User: The target is a STAS domain-containing protein from Gammaproteobacteria.

Target sequence: MDMIMANKTTLNLGSALDIVHVGDLKPRLTTALEKKPHVVLIADKIERADTAGVQLIYSFMQYAKEKDIAVTWQKPSDKLLETVSKLGMSEALGFV

Starting nanobody, numbered sequentially along the chain: EVQLVESGGGLVQAGGSLRLSCVASGIEVRNYALAWYRQPPGNERDWVATITALTKAYADSVKGRFTVSRDNAKNTLYLQMNSLEPEDTATYYCWDVQNDIWGQGTLVTVSS

In silico complex, binder last:
Amino acid sequence: MDMIMANKTTLNLGSALDIVHVGDLKPRLTTALEKKPHVVLIADKIERADTAGVQLIYSFMQYAKEKDIAVTWQKPSDKLLETVSKLGMSEALGFV
Amino acid sequence: EVQLVESGGGLVQAGGSLRLSCVASGIEVRNYALAWYRQPPGNERDWVATITALTKAYADSVKGRFTVSRDNAKNTLYLQMNSLEPEDTATYYCWDVQNDIWGQGTLVTVSS
């Protein structure tokens, strides 16, 4: 039995992390909070992000921390990194 | 190519301490979620601890006794294990959560 699959939730964030898409993303994040110990956010294709999308992820990370769930990024796109830096949230989201 | 190599296992008496190391190549440990798992003899691998850029998390059975950390200059993940109990006897594995890469494991035996 390989326990790697039983202990990781992988969420692919698609191409947009923004106000238009937060409604669909929020229930997926909520479901991931029911699992331990790992959540991996795949962000390699993010080409648009705004304050609403970034704030949703930040709130998710705060809730995950309270539940002892480790959240990490996989291949965050240059566009996501740029937007998060312009918002002054690089450290808060674990990019530095 | 990502490689993880564990070391530091051995025989220790109950109540003792060990520090395990996991040396990484092909990734920078500061940027990755890395975890420790353990496989007791005859059993499946169980989660022990995880470190990310933001947080550390621990299984309930090891909270207060084990501490995960990293040394970015040495590209190494550590597991400090204190107050060891015979139930901690297992092969301990380092796991790169994002790349799904495992080390070969290091054996810890805790004698009563």
């Amino acid at each position: 039995m390989d326990m790697i699959m039983a202990n990781k939730t992988t969420l692919n964030l698609g191409s947009a992390l923004d106000i238009v898409h937060v409604g669909d993303l929020k229930p997926r994040l909520t479901t991931a909070l029911e699992k331990k110990p790992h959540v991996v956010l795949i962000a390699d294709k993010i080409e648009r992000a705004d304050t609403a999308g970034v704030q949703l992820i930040y709130s998710f990370m705060q809730y995950a921390k309270e539940k002892d769930i480790a959240v990490t990024w996989q291949k965050p796109s240059d566009k996501l990194l740029e937007t998060v830096s312009k918002l002054g949230m690089s450290e808060a989201l674990g990019f530095v | 190519e990502v490689q993880l190599v564990e070391s530091g296992g051995g025989l220790v008496q109950a109540g003792g301490s060990l520090r395990l190391s996991c040396v990484a190549s092909g990734i920078e440990v500061r940027n990755y979620a890395l975890a420790w798992y353990r496989q007791p003899p005859g059993n499946e691998r169980d989660w022990v601890a995880t470190i990310t850029a933001l947080t550390k998390a621990y299984a309930d059975s090891v909270k207060g006794r084990f501490t995960v950390s990293r040394d970015n200059a040495k590209n190494t993940l550590y597991l400090q294990m204190n107050s060891l109990e015979p139930e901690d006897t297992a092969t301990y594995y380092c796991w790169d959560v994002q790349n799904d890469i495992w080390g070969q494991g290091t054996l810890v035996t805790v004698s009563s």

All structures and binding effects discussed here come from computational prediction, not from laboratory measurement.

The first step edits the binder's CDR2 with T52→I and T55→I. What happens?

Reply: The pair comes out behind the starting design in the prediction. Both edits trade a hydroxyl for more hydrocarbon, but neither design has a reliable placement on the target, so contacts cannot explain the difference. The start stays.

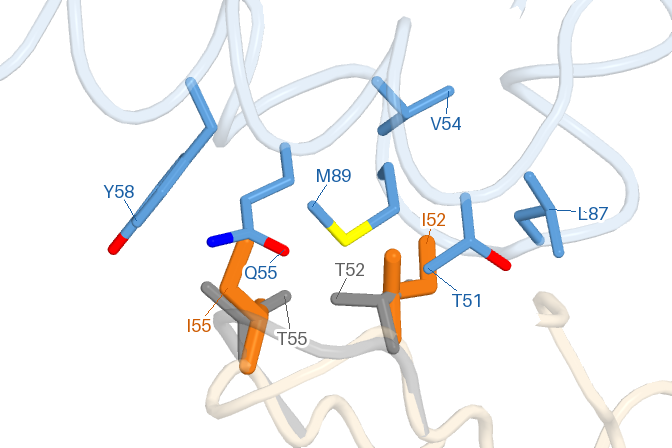
T52→I and T55→I near target T51, Q55 and Y58, with the old binder laid onto the new pose, old side chains gray, new ones orange and target residues blue. Throughout, dashed lines are the polar contacts of just the one model drawn; the text goes by what most predictions agree on, which may be fewer bonds.

User: What about N31→L in CDR1 with A57→L in CDR2?

Reply: Together they are predicted to boost binding greatly, and both carry forward in the best design so far. The binder now has a credible pose, with its L57 against the target's loop residues D68 and I69 and strand residue A70. Binder L31 makes no consistent contact. Added hydrophobic surface at 57 may help, but the pairing prevents crediting either edit alone.

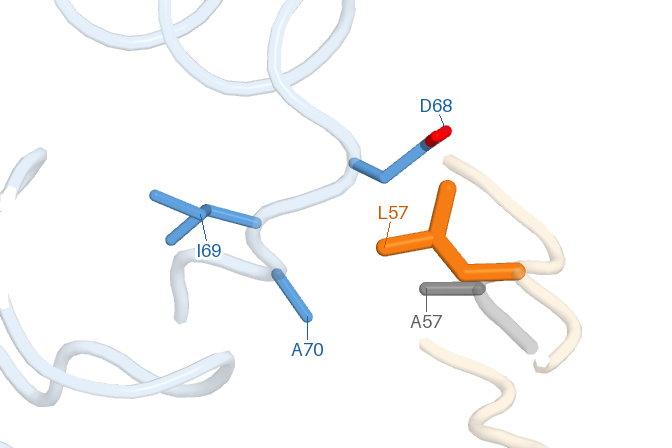
A57→L beside target D68, I69 and A70.

User: How does V97→W in CDR3 fare?

Reply: It is predicted to weaken binding sharply and is dropped. Binder V97 rests against the target's strand residue H38 and makes a backbone hydrogen bond to target K8. With tryptophan the placement becomes uncertain, which suggests too little room for its rings.

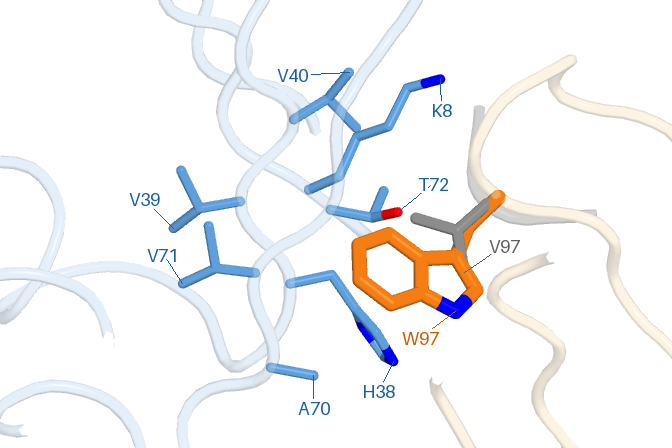
V97→W among target K8, H38, V40 and T72.

User: And W95→F, also in CDR3?

Reply: Predicted binding is about the same, so W95 stays. Tryptophan touches target N7, K8 and H38, while the smaller phenylalanine reaches only N7. Elsewhere, binder L54, T55 and V97 gain contact with target M61, K65 and K8 respectively, perhaps offsetting the loss.

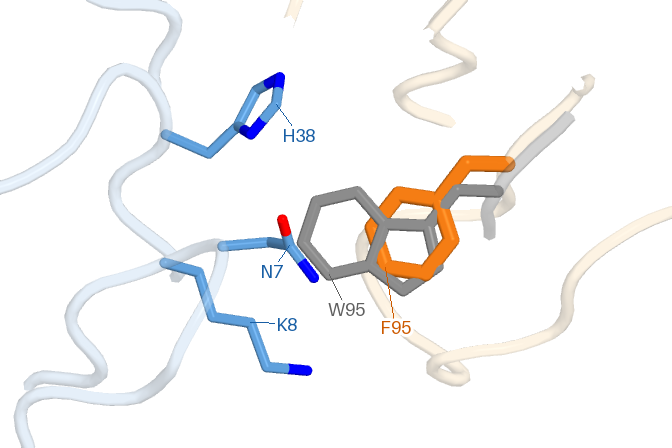
W95→F near target N7, K8 and H38.

User: What do L54→P and L57→Y do in CDR2?

Reply: They come out far behind the best design so far in the prediction, and neither is kept. Binder L54 lies against target L93 and G94, whereas proline makes no lasting contact, and binder A53 loses G94 too. Tyrosine retains leucine's contacts with target D68, I69 and A70. Proline may distort the loop, though either edit could be responsible.

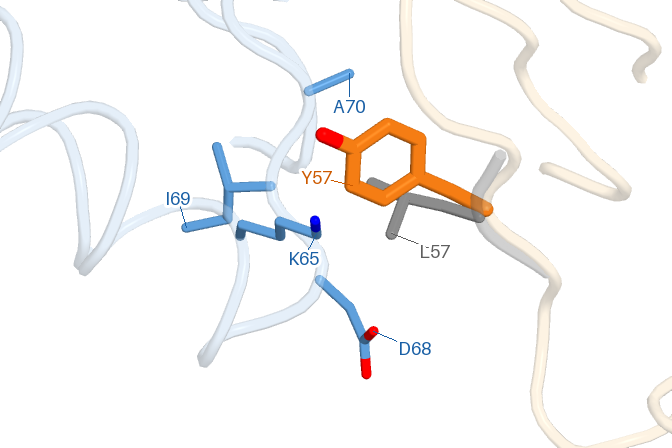
L57→Y beside target K65, D68, I69 and A70.

User: What follows from L31→F in CDR1?

Reply: The prediction is essentially level, and L31 remains. Neither side chain consistently touches the target, which may explain the tolerance. Binder W47 gains contact with target P37, while binder Q98 loses its backbone hydrogen bond to target K8.

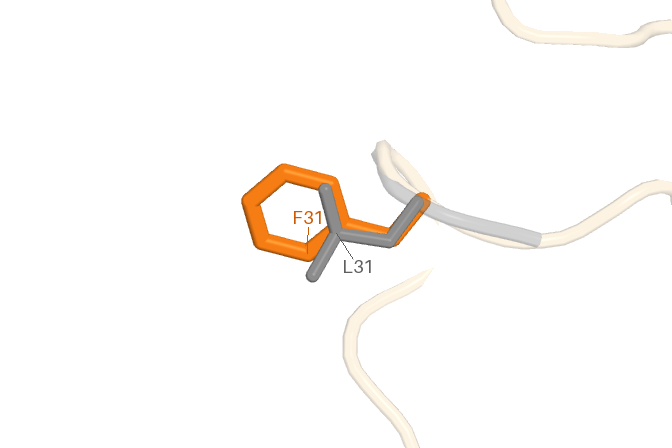
L31→F, with no target residue close enough to be drawn.

User: How about D100→Q in CDR3?

Reply: This edit is predicted to diminish binding greatly, so D100 stays. Aspartate only grazes target M5 and K8, and glutamine sits more firmly against both, so added contact does not ensure improvement. Losing a negative charge near the lysine may matter, as may an effect on the loop's shape.

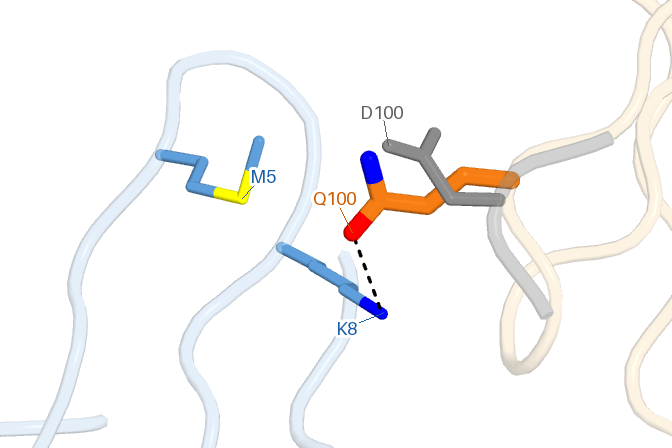
D100→Q next to target M5 and K8.

User: What does A33→L in CDR1 do?

Reply: It falls far behind in the prediction and is discarded. Alanine touches target T72, and leucine adds H38 and A70. Binder W47 and V97 gain target P37 and K8, but binder L54 loses target L93, and binder Q98 loses its backbone bond to K8. The bulkier side chain probably nudges the binder out of its fit against the strands.

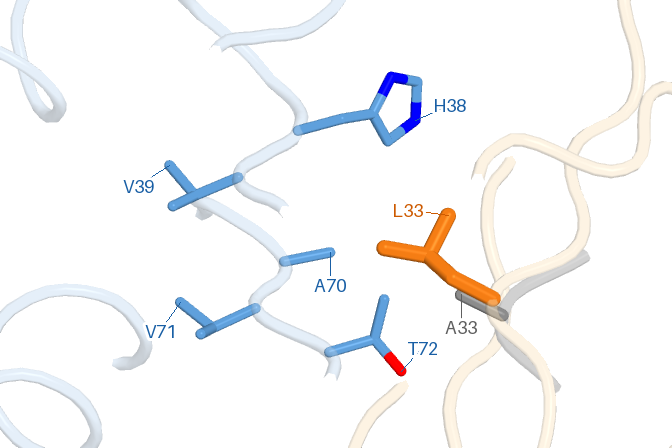
A33→L facing target H38, A70 and T72.

User: And T50→N in CDR2?

Reply: A large weakening of binding is predicted, and T50 is retained. Threonine both hydrogen-bonds to target H38 and nestles against it, while the asparagine variant has no dependable pose. Asparagine can also form hydrogen bonds, so threonine's particular reach and branched shape seem to matter.

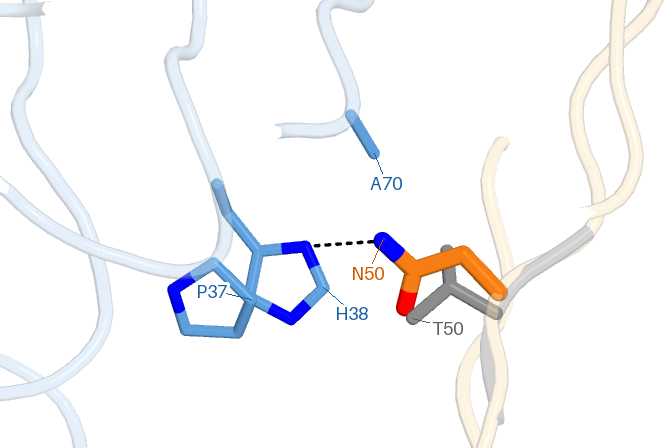
T50→N near target P37, H38 and A70.

User: What is the effect of Q98→N in CDR3?

Reply: Predicted binding hardly changes, and Q98 stays. The shorter asparagine keeps the hydrogen bonds to target T72 and the backbone of target W73. It gives up contact with target Q74 and the backbone bond to target K8, while binder T52 gains target A70. Either amide appears able to serve this strand.

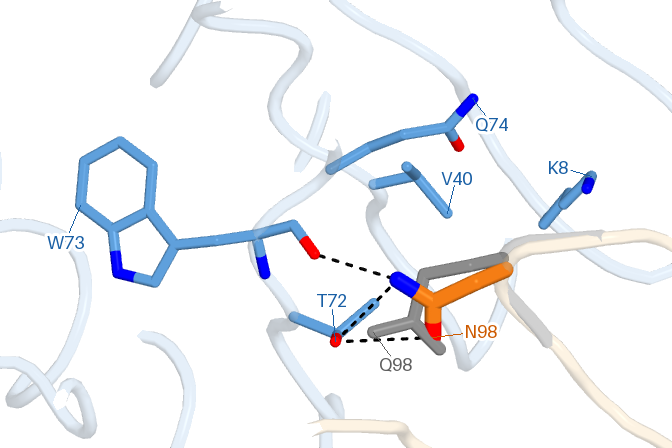
Q98→N alongside target K8, T72, W73 and Q74.

User: What about L57→F in CDR2 with V97→L in CDR3?

Reply: The combination is predicted to weaken binding severely and is set aside. The leucine at 57 touches target D68, I69 and A70, and the valine at 97 meets target K8 and H38, but with both enlarged no trustworthy pose emerges. Crowding is plausible at either site.

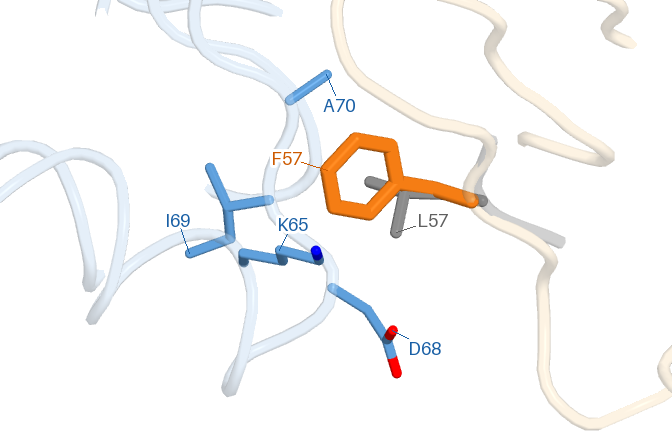
L57→F near target K65, D68, I69 and A70.

User: How does A35→V in CDR1 turn out?

Reply: It comes out behind in the prediction, so A35 remains. Alanine just brushes target H38, and valine presses against it. Binder L54 and V97 gain target M61 and K8, but binder Y37 loses H38 and binder W95 loses K8. Valine may be displacing its aromatic neighbours.

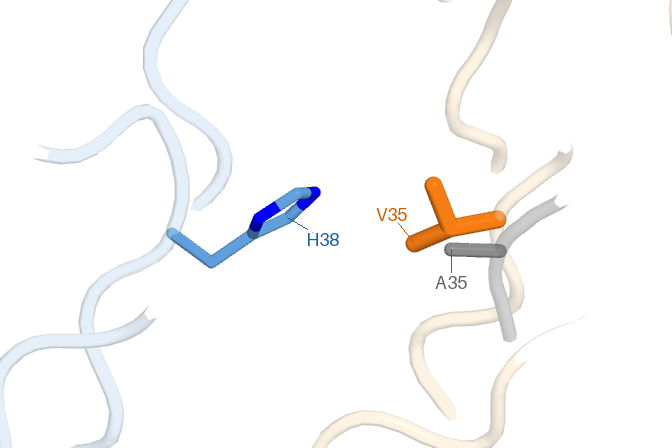
A35→V beside target H38.

User: And N99→L in CDR3?

Reply: This is predicted to strengthen binding, and L99 joins the best design so far. Asparagine skims target Q74, whereas leucine skims target K8, and binder L54 gains contact with target M61. That contact also appears in steps that bring no improvement, so the contacts leave the gain largely unexplained.

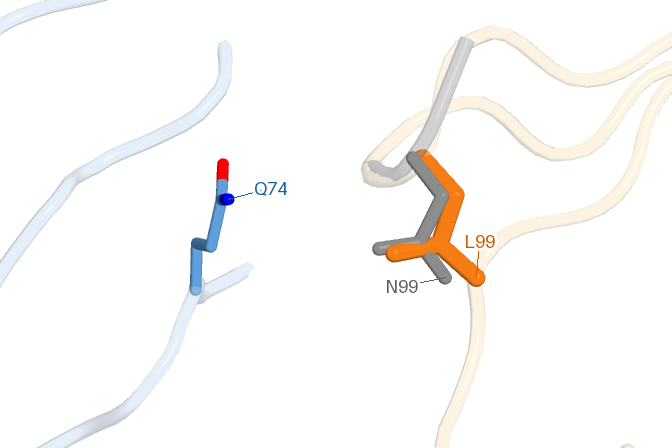
N99→L near target Q74.

User: What does L99→Y do at that position?

Reply: It is predicted to diminish binding, so leucine stays. Tyrosine swaps the faint contact with target K8 for a firmer one with target Q74, and binder L54 loses target M61. Both residues that lean toward Q74 trail leucine, hinting that this contact offers little.

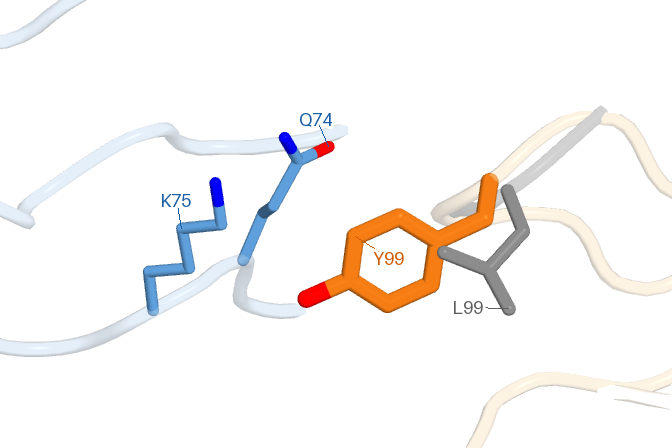
L99→Y near target Q74 and K75.

User: What happens with L57→F in CDR2 and D100→F in CDR3?

Reply: They land far behind in the prediction, and both are dropped. Leucine's contacts with target D68, I69 and A70 and aspartate's light touch on target M5 and K8 give way to an uncertain placement. Losing aspartate is already costly in D100→Q, so the ring at 57 cannot be blamed separately.

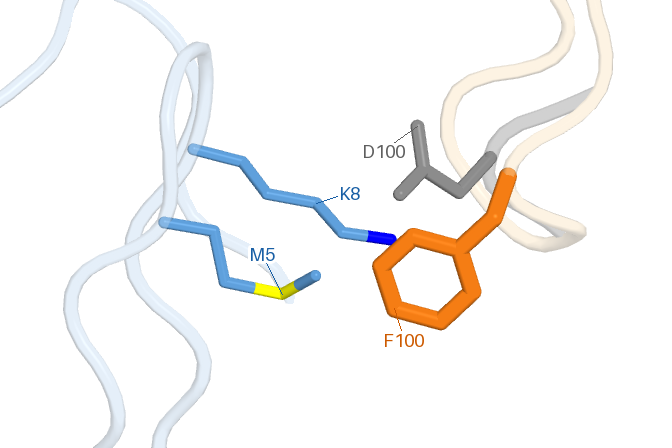
D100→F near target M5 and K8, with the variant laid onto the earlier design's pose.

User: How about L57→V in CDR2?

Reply: It comes out ahead in the prediction, and V57 carries forward. Valine keeps leucine's contacts with target D68 and A70 but lets go of I69, while binder framework residue W47 gains target P37 and H38. A shorter hydrophobic side chain may let the neighbouring framework settle closer.

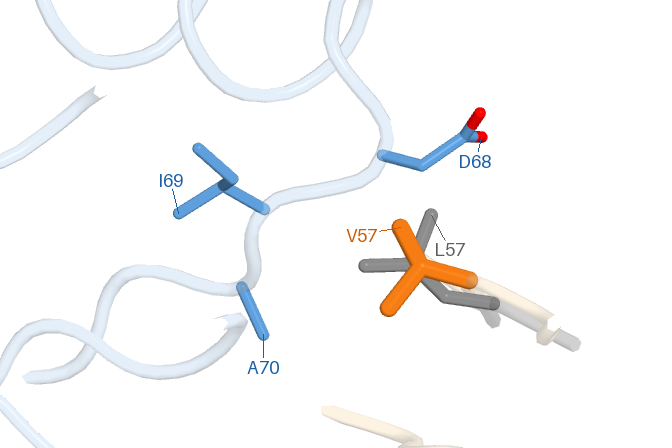
L57→V against target D68, I69 and A70.

User: What does D100→Y in CDR3 give?

Reply: Binding is predicted to weaken greatly, and D100 stays. Aspartate lies at the fringe of target M5 and K8, yet tyrosine leaves the binder without a reliable pose. Every replacement tried here is larger and uncharged, so size, charge or both could be the cause.

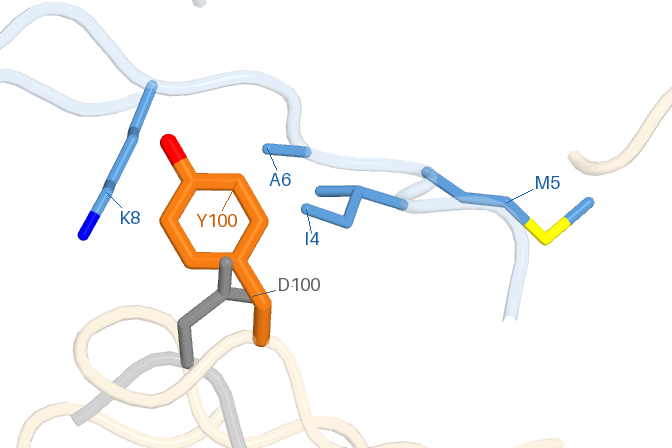
D100→Y near target I4, M5, A6 and K8.

User: And L54→F in CDR2?

Reply: It is predicted to diminish binding relative to the best design so far and is not kept. Leucine meets the target's helix residues M61 and L93 and loop residue G94, while phenylalanine misses L93. A flat ring seems to fit this hydrophobic patch less well than a branched chain.

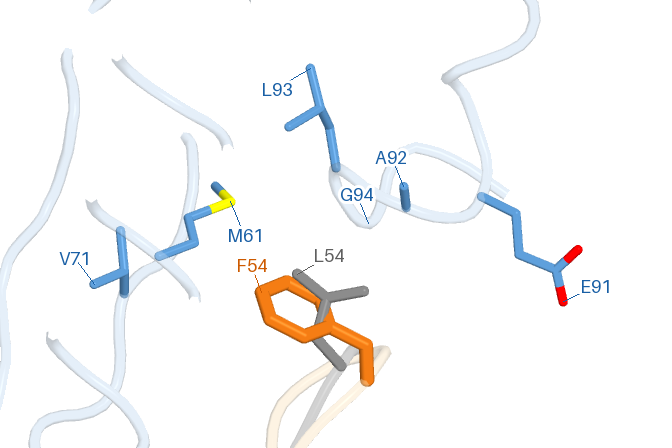
L54→F among target M61, L93 and G94.

User: Which design is best overall?

Reply: The one made by L57→V, which differs from the start by N31→L, A57→V and N99→L. It comes out far ahead of the start in the prediction, with a confidently modelled interface.

Final sequence: EVQLVESGGGLVQAGGSLRLSCVASGIEVRLYALAWYRQPPGNERDWVATITALTKVYADSVKGRFTVSRDNAKNTLYLQMNSLEPEDTATYYCWDVQLDIWGQGTLVTVSS

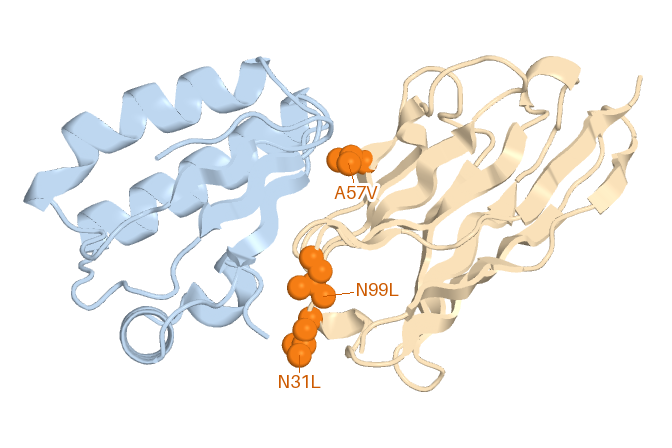
The final complex, with the target pale blue, the binder pale orange and side chains that differ from the start as orange spheres.

User: What does this target want from a binder?

Reply: The predictions favor a close fit around target H38 and the strand running from A70 to W73. Binder T50 hydrogen-bonds to H38, which is also surrounded by binder V97 and the aromatics Y37, W47 and W95, with phenylalanine tolerated at 95. Binder Y37 hydrogen-bonds to target N7, and binder V97 and Q98 make backbone bonds to target K8. An amide at binder 98, glutamine or asparagine, suits target T72 and the W73 backbone.

In CDR2, they favor leucine at 54 for target M61, L93 and G94, and valine at 57 for target D68 and A70. Target D68 also forms a salt bridge with binder K63, though the like-charged binder D60 sits close. At the interface's edge, leucine at binder 99 and aspartate at 100 are preferred despite little contact.

The predictions argue against enlarging binder A33, A35 or V97, swapping T50 for asparagine, putting aromatics at 54 or 99, and replacing D100 with larger neutral residues. Rings at 57 and proline at 54 are suspect, but appear only in paired edits. Overall, they favor compact side chains facing the target's strands, even where bulkier ones would touch more of the target.